Engineer: How does a binder grip exposed strands where charged and greasy side chains sit side by side? That is the problem at this site on a DUF4258 domain-containing protein from the TACK group.

The target is: MGIKEIDFTAHAKEKLKRLMGLGVTKEKVLEIIRNPEKIVYGRYGRRIAQGLLTGELVLRIVYEENEKILVITVYPCRRERYK

The starting nanobody, numbered sequentially along its chain, is: QVQLVESGGGLVQAGGSLRLSCAASGRTISDFAMGWFRQAQGKEREFVATIIDSNGRTYYTNSVKGRFTISRDDATNTVYLQMNSLKPEDTAIYYCAAAGEIPRRKIREPSAYNYWGQGTQVTVSS

This is the structural model for those sequences.
Amino acid sequence: MGIKEIDFTAHAKEKLKRLMGLGVTKEKVLEIIRNPEKIVYGRYGRRIAQGLLTGELVLRIVYEENEKILVITVYPCRRERYK
Amino acid sequence: QVQLVESGGGLVQAGGSLRLSCAASGRTISDFAMGWFRQAQGKEREFVATIIDSNGRTYYTNSVKGRFTISRDDATNTVYLQMNSLKPEDTAIYYCAAAGEIPRRKIREPSAYNYWGQGTQVTVSS
Repeated sequence: MGIKEIDFTAHAKEKLKRLMGLGVTKEKVLEIIRNPEKIVYGRYGRRIAQGLLTGELVLRIVYEENEKILVITVYPCRRERYK
Repeated sequence: QVQLVESGGGLVQAGGSLRLSCAASGRTISDFAMGWFRQAQGKEREFVATIIDSNGRTYYTNSVKGRFTISRDDATNTVYLQMNSLKPEDTAIYYCAAAGEIPRRKIREPSAYNYWGQGTQVTVSS
């Protein structure tokens, strides 16, 4: 796999601080981006990578993929009941 | 809506090479996971390769690893399948496919792909 530089917006950094107690760290974000359980494609290079966070929670990572990866925001949500 | 048109198929001797192209229109290929499937006569459509991002994250069926390479060119809105060291068992109709959402465990499943081309025939002779 290629190694692109990964950066975070100010908003994403603030979300990481708020969500630290749920195990949402830069390391977890990188882990999920590198091997997501699911990718949802948006337009203009936007992506959502989804991976397991803990228990019934997944972490969704909204990022832009161009020359580098820019993480826009992260949020936990309940795992989908249907595939 | 995205429309996909394959080209580059043909007759080739075993050991030879072909490059398949999948030209997309209506939407950019960067909006999708892009893949190649193939169907030999009398068999079910089977997974060949998928490229899921511009960083070159790719997946291949075992029988083509080291011989086939999927790639994409966003400037021409085209996906390629470079096929080297071709074998008679590679003979099939090759289809380009696109998915707007792709669970990792379903990358190899035709049902995960929403848009399909008409196919291009590849025939590898002994």

Analyst: Every structure and binding outcome here is computed, and none is measured. At the start, the binder's CDR3 forms backbone hydrogen bonds with target Glu37, Ile39 and Tyr41, while CDR1 and CDR2 contact the surrounding surface.

Engineer: What's the verdict on K106N?

Analyst: Unfavourable, with much weaker predicted binding. Lys106 in CDR3 has no steady target contact, yet the asparagine variant cannot be placed reliably. The contacts don't explain the loss.

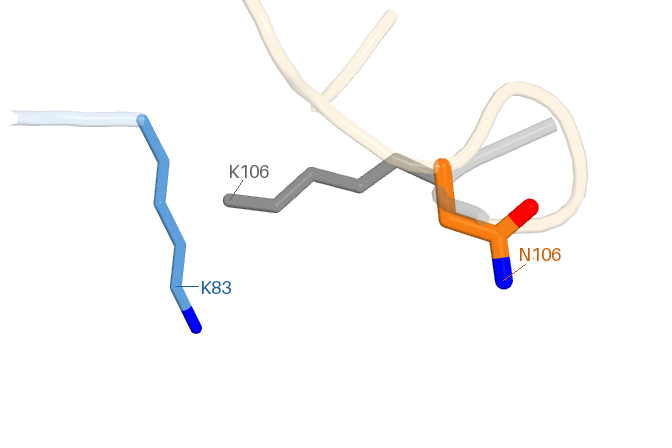
K106N is overlaid on the earlier pose near target Lys83, with the old side chain gray, the new one orange and target residues blue. Throughout, dashed lines are the polar contacts of just the one model drawn; some don't hold up in repeat predictions, and the text doesn't count them.

Engineer: Can the variant with F32L and R57Y out-bind the starting design?

Analyst: No, it is predicted to fall short. Phe32 in CDR1 grazes target Tyr41, while Arg57 in CDR2 rests on target Met1 and hydrogen-bonds to the backbone of Ile33. The new pose is uncertain, and neither mutation can be blamed alone.

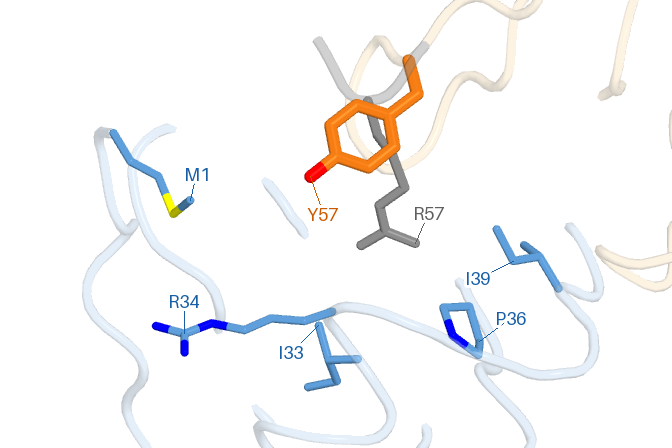
R57Y is shown with target Met1, Ile33 and Arg34.

Engineer: Were the binder to carry E101I and R104P, how would it fare?

Analyst: Likely worse than the start. In CDR3, Glu101 forms a salt bridge with target Lys38, and Arg104 hydrogen-bonds to target Asn35 and Glu37. Both charged side chains go, and without a dependable pose it is unclear what replaces their contacts.

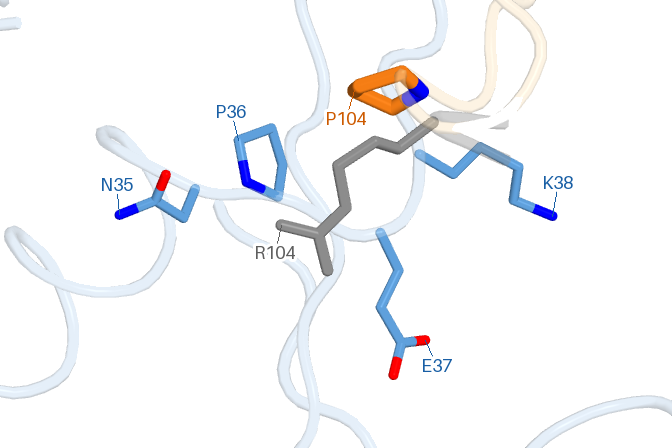
R104P is shown beside target Asn35 through Lys38.

Engineer: What's the verdict on I52A?

Analyst: Strongly unfavourable for predicted binding. Ile52 in CDR2 hydrogen-bonds through its backbone to target Tyr41. Alanine could make that bond too, but the variant has no clear pose, so the larger side chain may support the loop's shape.

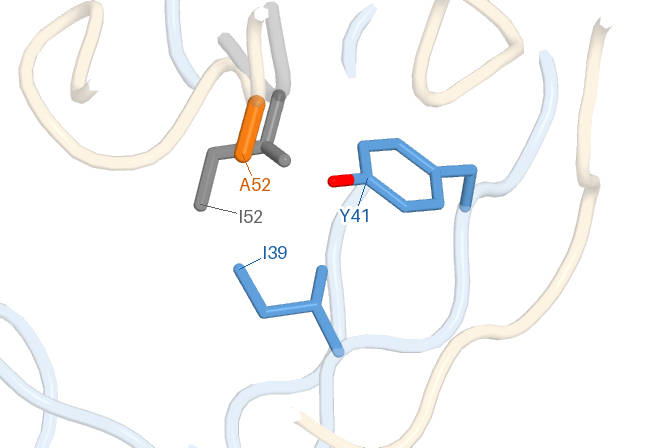
I52A is shown with target Ile39 and Tyr41.

Engineer: Can D53L beat the starting design?

Analyst: No, it falls far short in the prediction. Asp53 in CDR2 lies near target Glu65, so removing its charge might seem helpful. Yet leucine leaves the binding arrangement unresolved, perhaps because aspartate helps organise the loop.

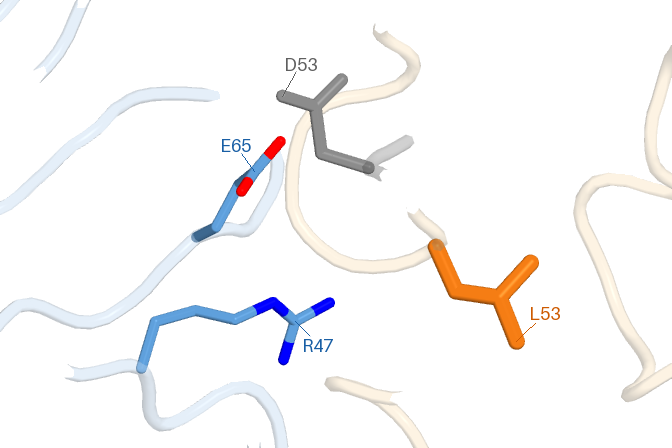
D53L is overlaid on the earlier pose near target Arg47 and Glu65.

Engineer: How would the binder fare with I102V?

Analyst: Likely worse than the start. Ile102 in CDR3 pairs backbone to backbone with target Ile39. Valine is only one carbon smaller but yields no trustworthy pose, which suggests that side-chain bulk matters here too.

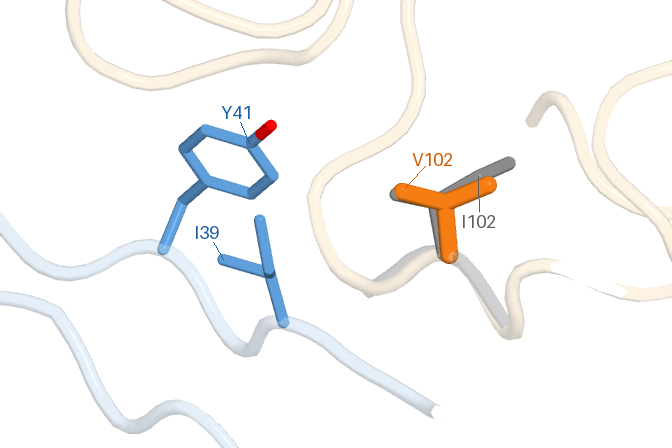
I102V is shown with target Ile39 and Tyr41.

Engineer: What's the verdict on I102E with R104N?

Analyst: Unfavourable, with far weaker binding expected. The original residues pair with the target backbone at Ile39 and Glu37, and the variant's placement is uncertain. A charge beside target Ile39 may be costly, but the two effects can't be separated.

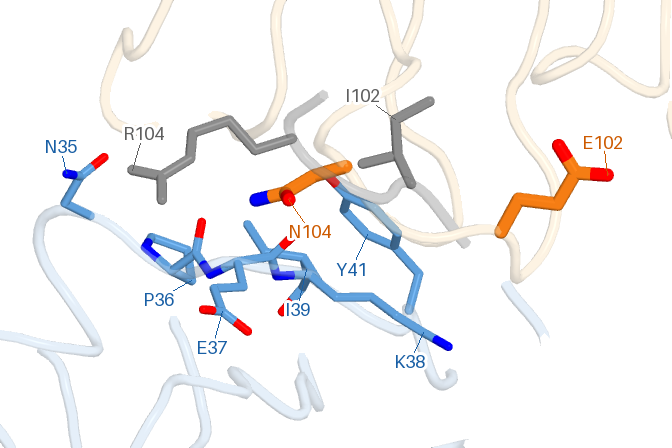
I102E and R104N are overlaid on the earlier pose along target Asn35 through Ile39 and Tyr41.

Engineer: Can the P103I variant out-bind the start?

Analyst: Yes, it is predicted to, and it becomes the best design so far. Pro103 in CDR3 only brushes target Glu37 and Lys38, whereas isoleucine packs against Lys38, plausibly along the lysine's hydrocarbon stem. Binder Ile102 also gains packing on target Ile39, and binder Arg57 on target Arg34.

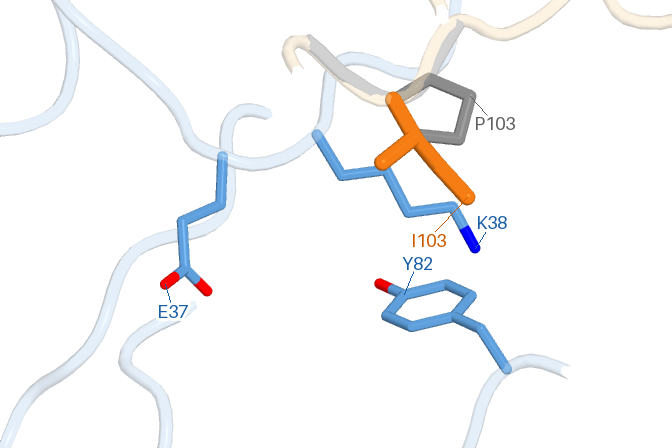
P103I is shown with target Glu37, Lys38 and Tyr82.

Engineer: Were that design to carry N55F too, how would it fare?

Analyst: Likely better, so N55F is kept. Asn55 in CDR2 lies against target Lys4, while phenylalanine reaches target Glu65 and Ile69, whose nonpolar carbons probably suit the ring. Binder Ser54 gains a backbone hydrogen bond to Glu65, although binder Ile102 loses its packing on target Ile39.

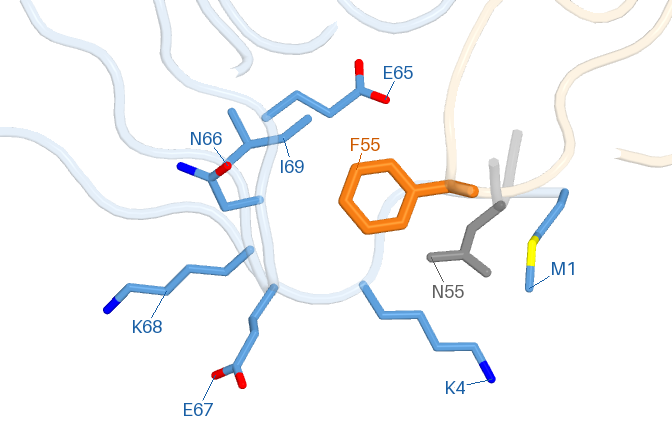
N55F is shown with target Lys4, Glu65 and Ile69.

Engineer: What's the verdict on D31G with F55L?

Analyst: Unfavourable, with weaker modelled binding. Asp31 in CDR1 leans on target Arg43, while glycine merely skims target Tyr41 and Gly42. Binder Leu55 still meets target Glu65 and Ile69, adding Lys4 and a backbone hydrogen bond to Glu65. Losing either the Arg43 contact or the ring could be responsible.

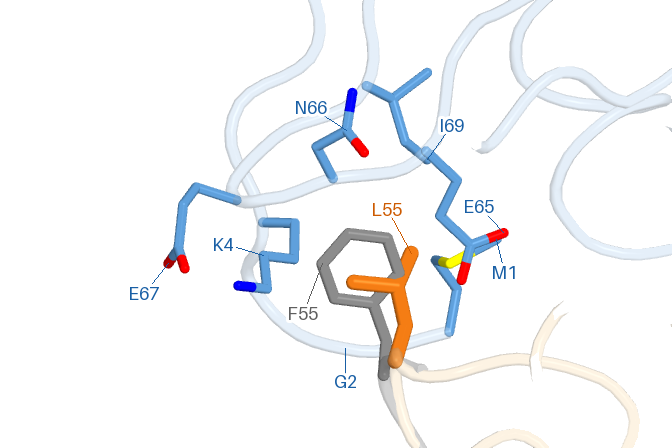
F55L is shown with target Lys4, Glu65 and Ile69.

Engineer: Can R27P with K106L out-bind the best design so far?

Analyst: No, the pair is predicted to fall short. Arg27 in CDR1 packs against target Arg43 despite their like charges, and proline gives that up. Neither lysine nor leucine at binder position 106 holds a steady contact, but an indirect cost there remains possible.

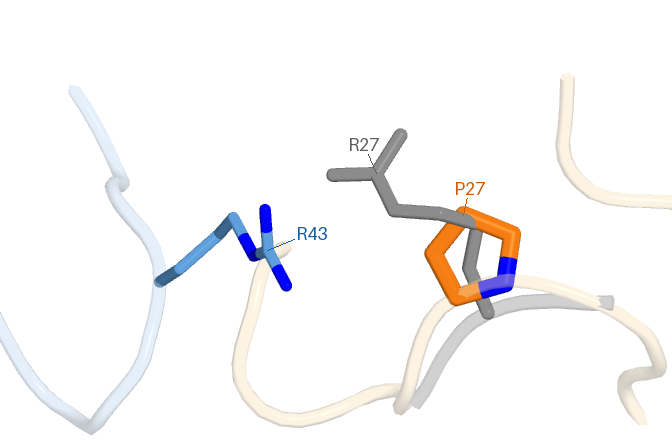
R27P is shown with target Arg43.

Engineer: How would the binder fare with Y59T?

Analyst: Likely worse than the best design so far. Tyr59 in CDR2 just reaches target Asn35, and threonine makes no lasting contact. Binder Arg57 also stops packing on target Arg34, so the ring may help position its neighbour.

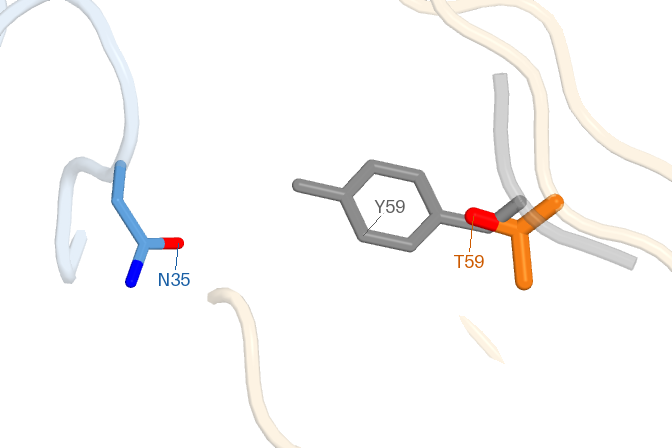
Y59T is shown with target Asn35.

Engineer: What's the verdict on R57F?

Analyst: Unfavourable, as computed binding weakens. Binder Arg57 hydrogen-bonds to the target backbone at Ile33 and Arg34, which a phenyl ring cannot do. The ring settles on target Asn35 and binder Phe55 gains packing on Ile33 and Arg34, apparently too little compensation. The earlier variant containing R57Y fits that reading.

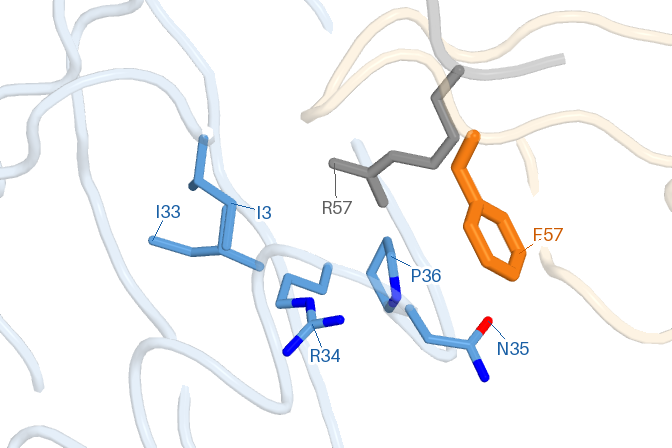
R57F is shown with target Ile33, Arg34 and Asn35.

Engineer: Can R104P, added alone, beat the best design so far?

Analyst: Yes, it can in the prediction, and it is carried forward. Binder Arg104 hydrogen-bonds to target Asn35, Pro36 and Glu37, whereas proline simply packs against Pro36. Binder Arg57 also loses its packing on target Arg34. Proline may repay these losses by stiffening CDR3 in a suitable shape.

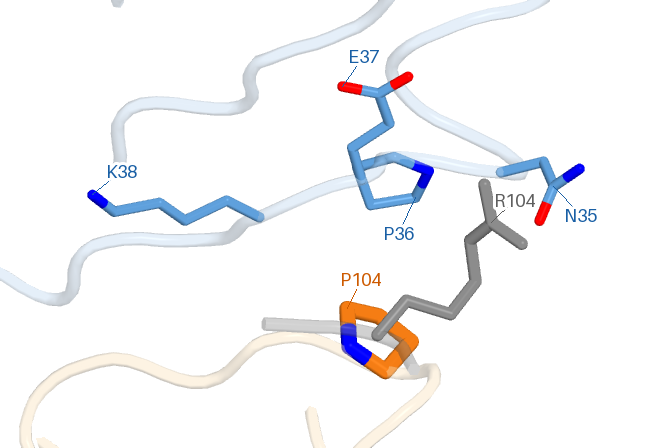
R104P is shown with target Asn35, Pro36, Glu37 and Lys38.

Engineer: Were the binder now to carry D53G, how would it fare?

Analyst: Likely far worse. The like-charge pairing with target Glu65 disappears, and Gly53 takes over the backbone hydrogen bond to target Tyr41 from binder Ile52. Binder Ser54 and Phe55 find new partners but lose a backbone hydrogen bond and packing, respectively, with Glu65. Together with D53L, this suggests that aspartate holds CDR2 in position.

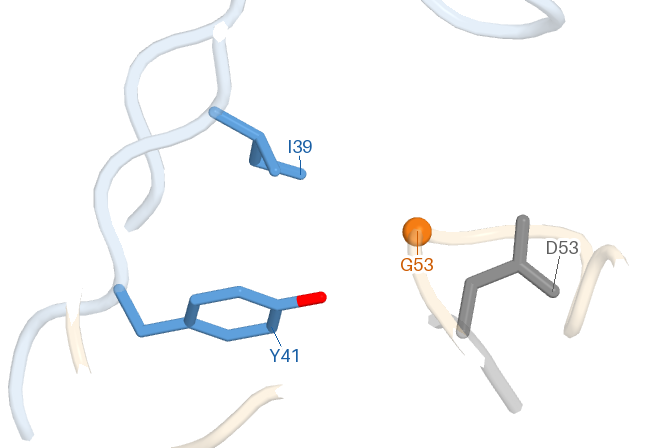
D53G is shown near target Ile39 and Tyr41, with the old binder overlaid on the new pose.

Engineer: What's the verdict on E101I with A112S?

Analyst: Favourable: predicted binding improves, and both are kept. Binder Glu101 has a salt bridge to target Lys38 and touches Val40; isoleucine packs against both, and binder Ile102 gains packing on target Tyr41. CDR3 position 112 has no steady contact before or after, though its contribution can't be excluded.

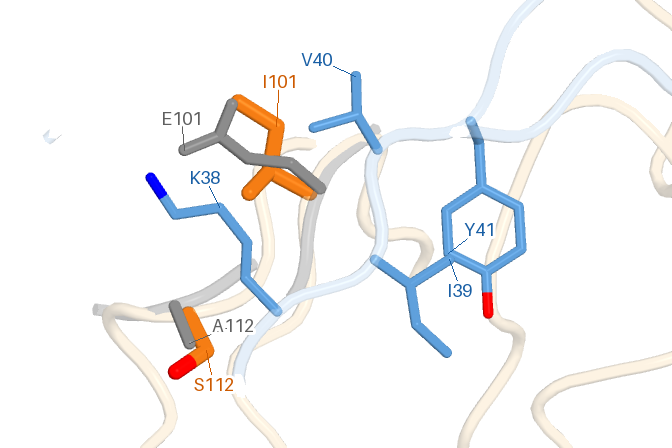
E101I and A112S are shown with target Lys38 through Tyr41.

Engineer: Which design is best overall?

Analyst: The one carrying N55F, E101I, P103I, R104P and A112S. It is predicted to bind far better than the start, with a confidently modelled interface.

Its sequence is: QVQLVESGGGLVQAGGSLRLSCAASGRTISDFAMGWFRQAQGKEREFVATIIDSFGRTYYTNSVKGRFTISRDDATNTVYLQMNSLKPEDTAIYYCAAAGIIIPRKIREPSSYNYWGQGTQVTVSS

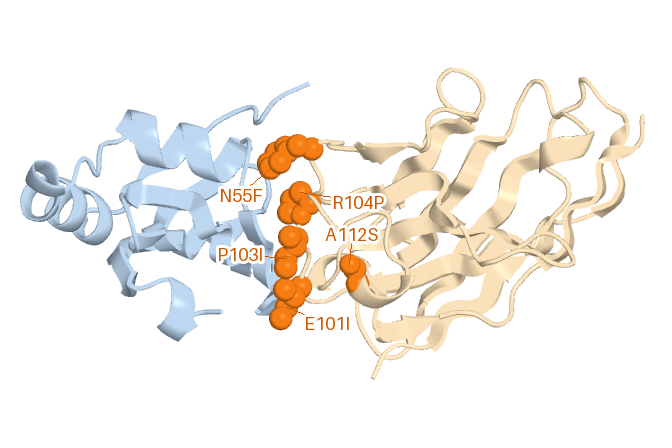
The whole complex shows the target pale blue, the binder pale orange and side chains that differ from the start as orange spheres.

Engineer: So what does this target want from a binder?

Analyst: The predictions favour a CDR3 that pairs its backbone, at Gly100 and Ile102, with target Tyr41 and Ile39. Nonpolar side chains cover that stretch, with isoleucines at binder positions 101 to 103 over target Lys38 through Tyr41, and Pro104 against target Pro36. Context matters, since E101I and R104P lose as a pair on the starting design yet both belong to the best one.

In CDR2, they favour an aromatic ring at 55 against target Glu65 and Ile69, and hydrogen-bond donors at Ser54 and Arg57. They also favour keeping binder Ile52, Asp53, Tyr59 and Lys106, whose contacts understate their apparent value. They argue against shrinking or charging Ile102, making position 57 aromatic, or removing a charge merely because a like charge sits nearby.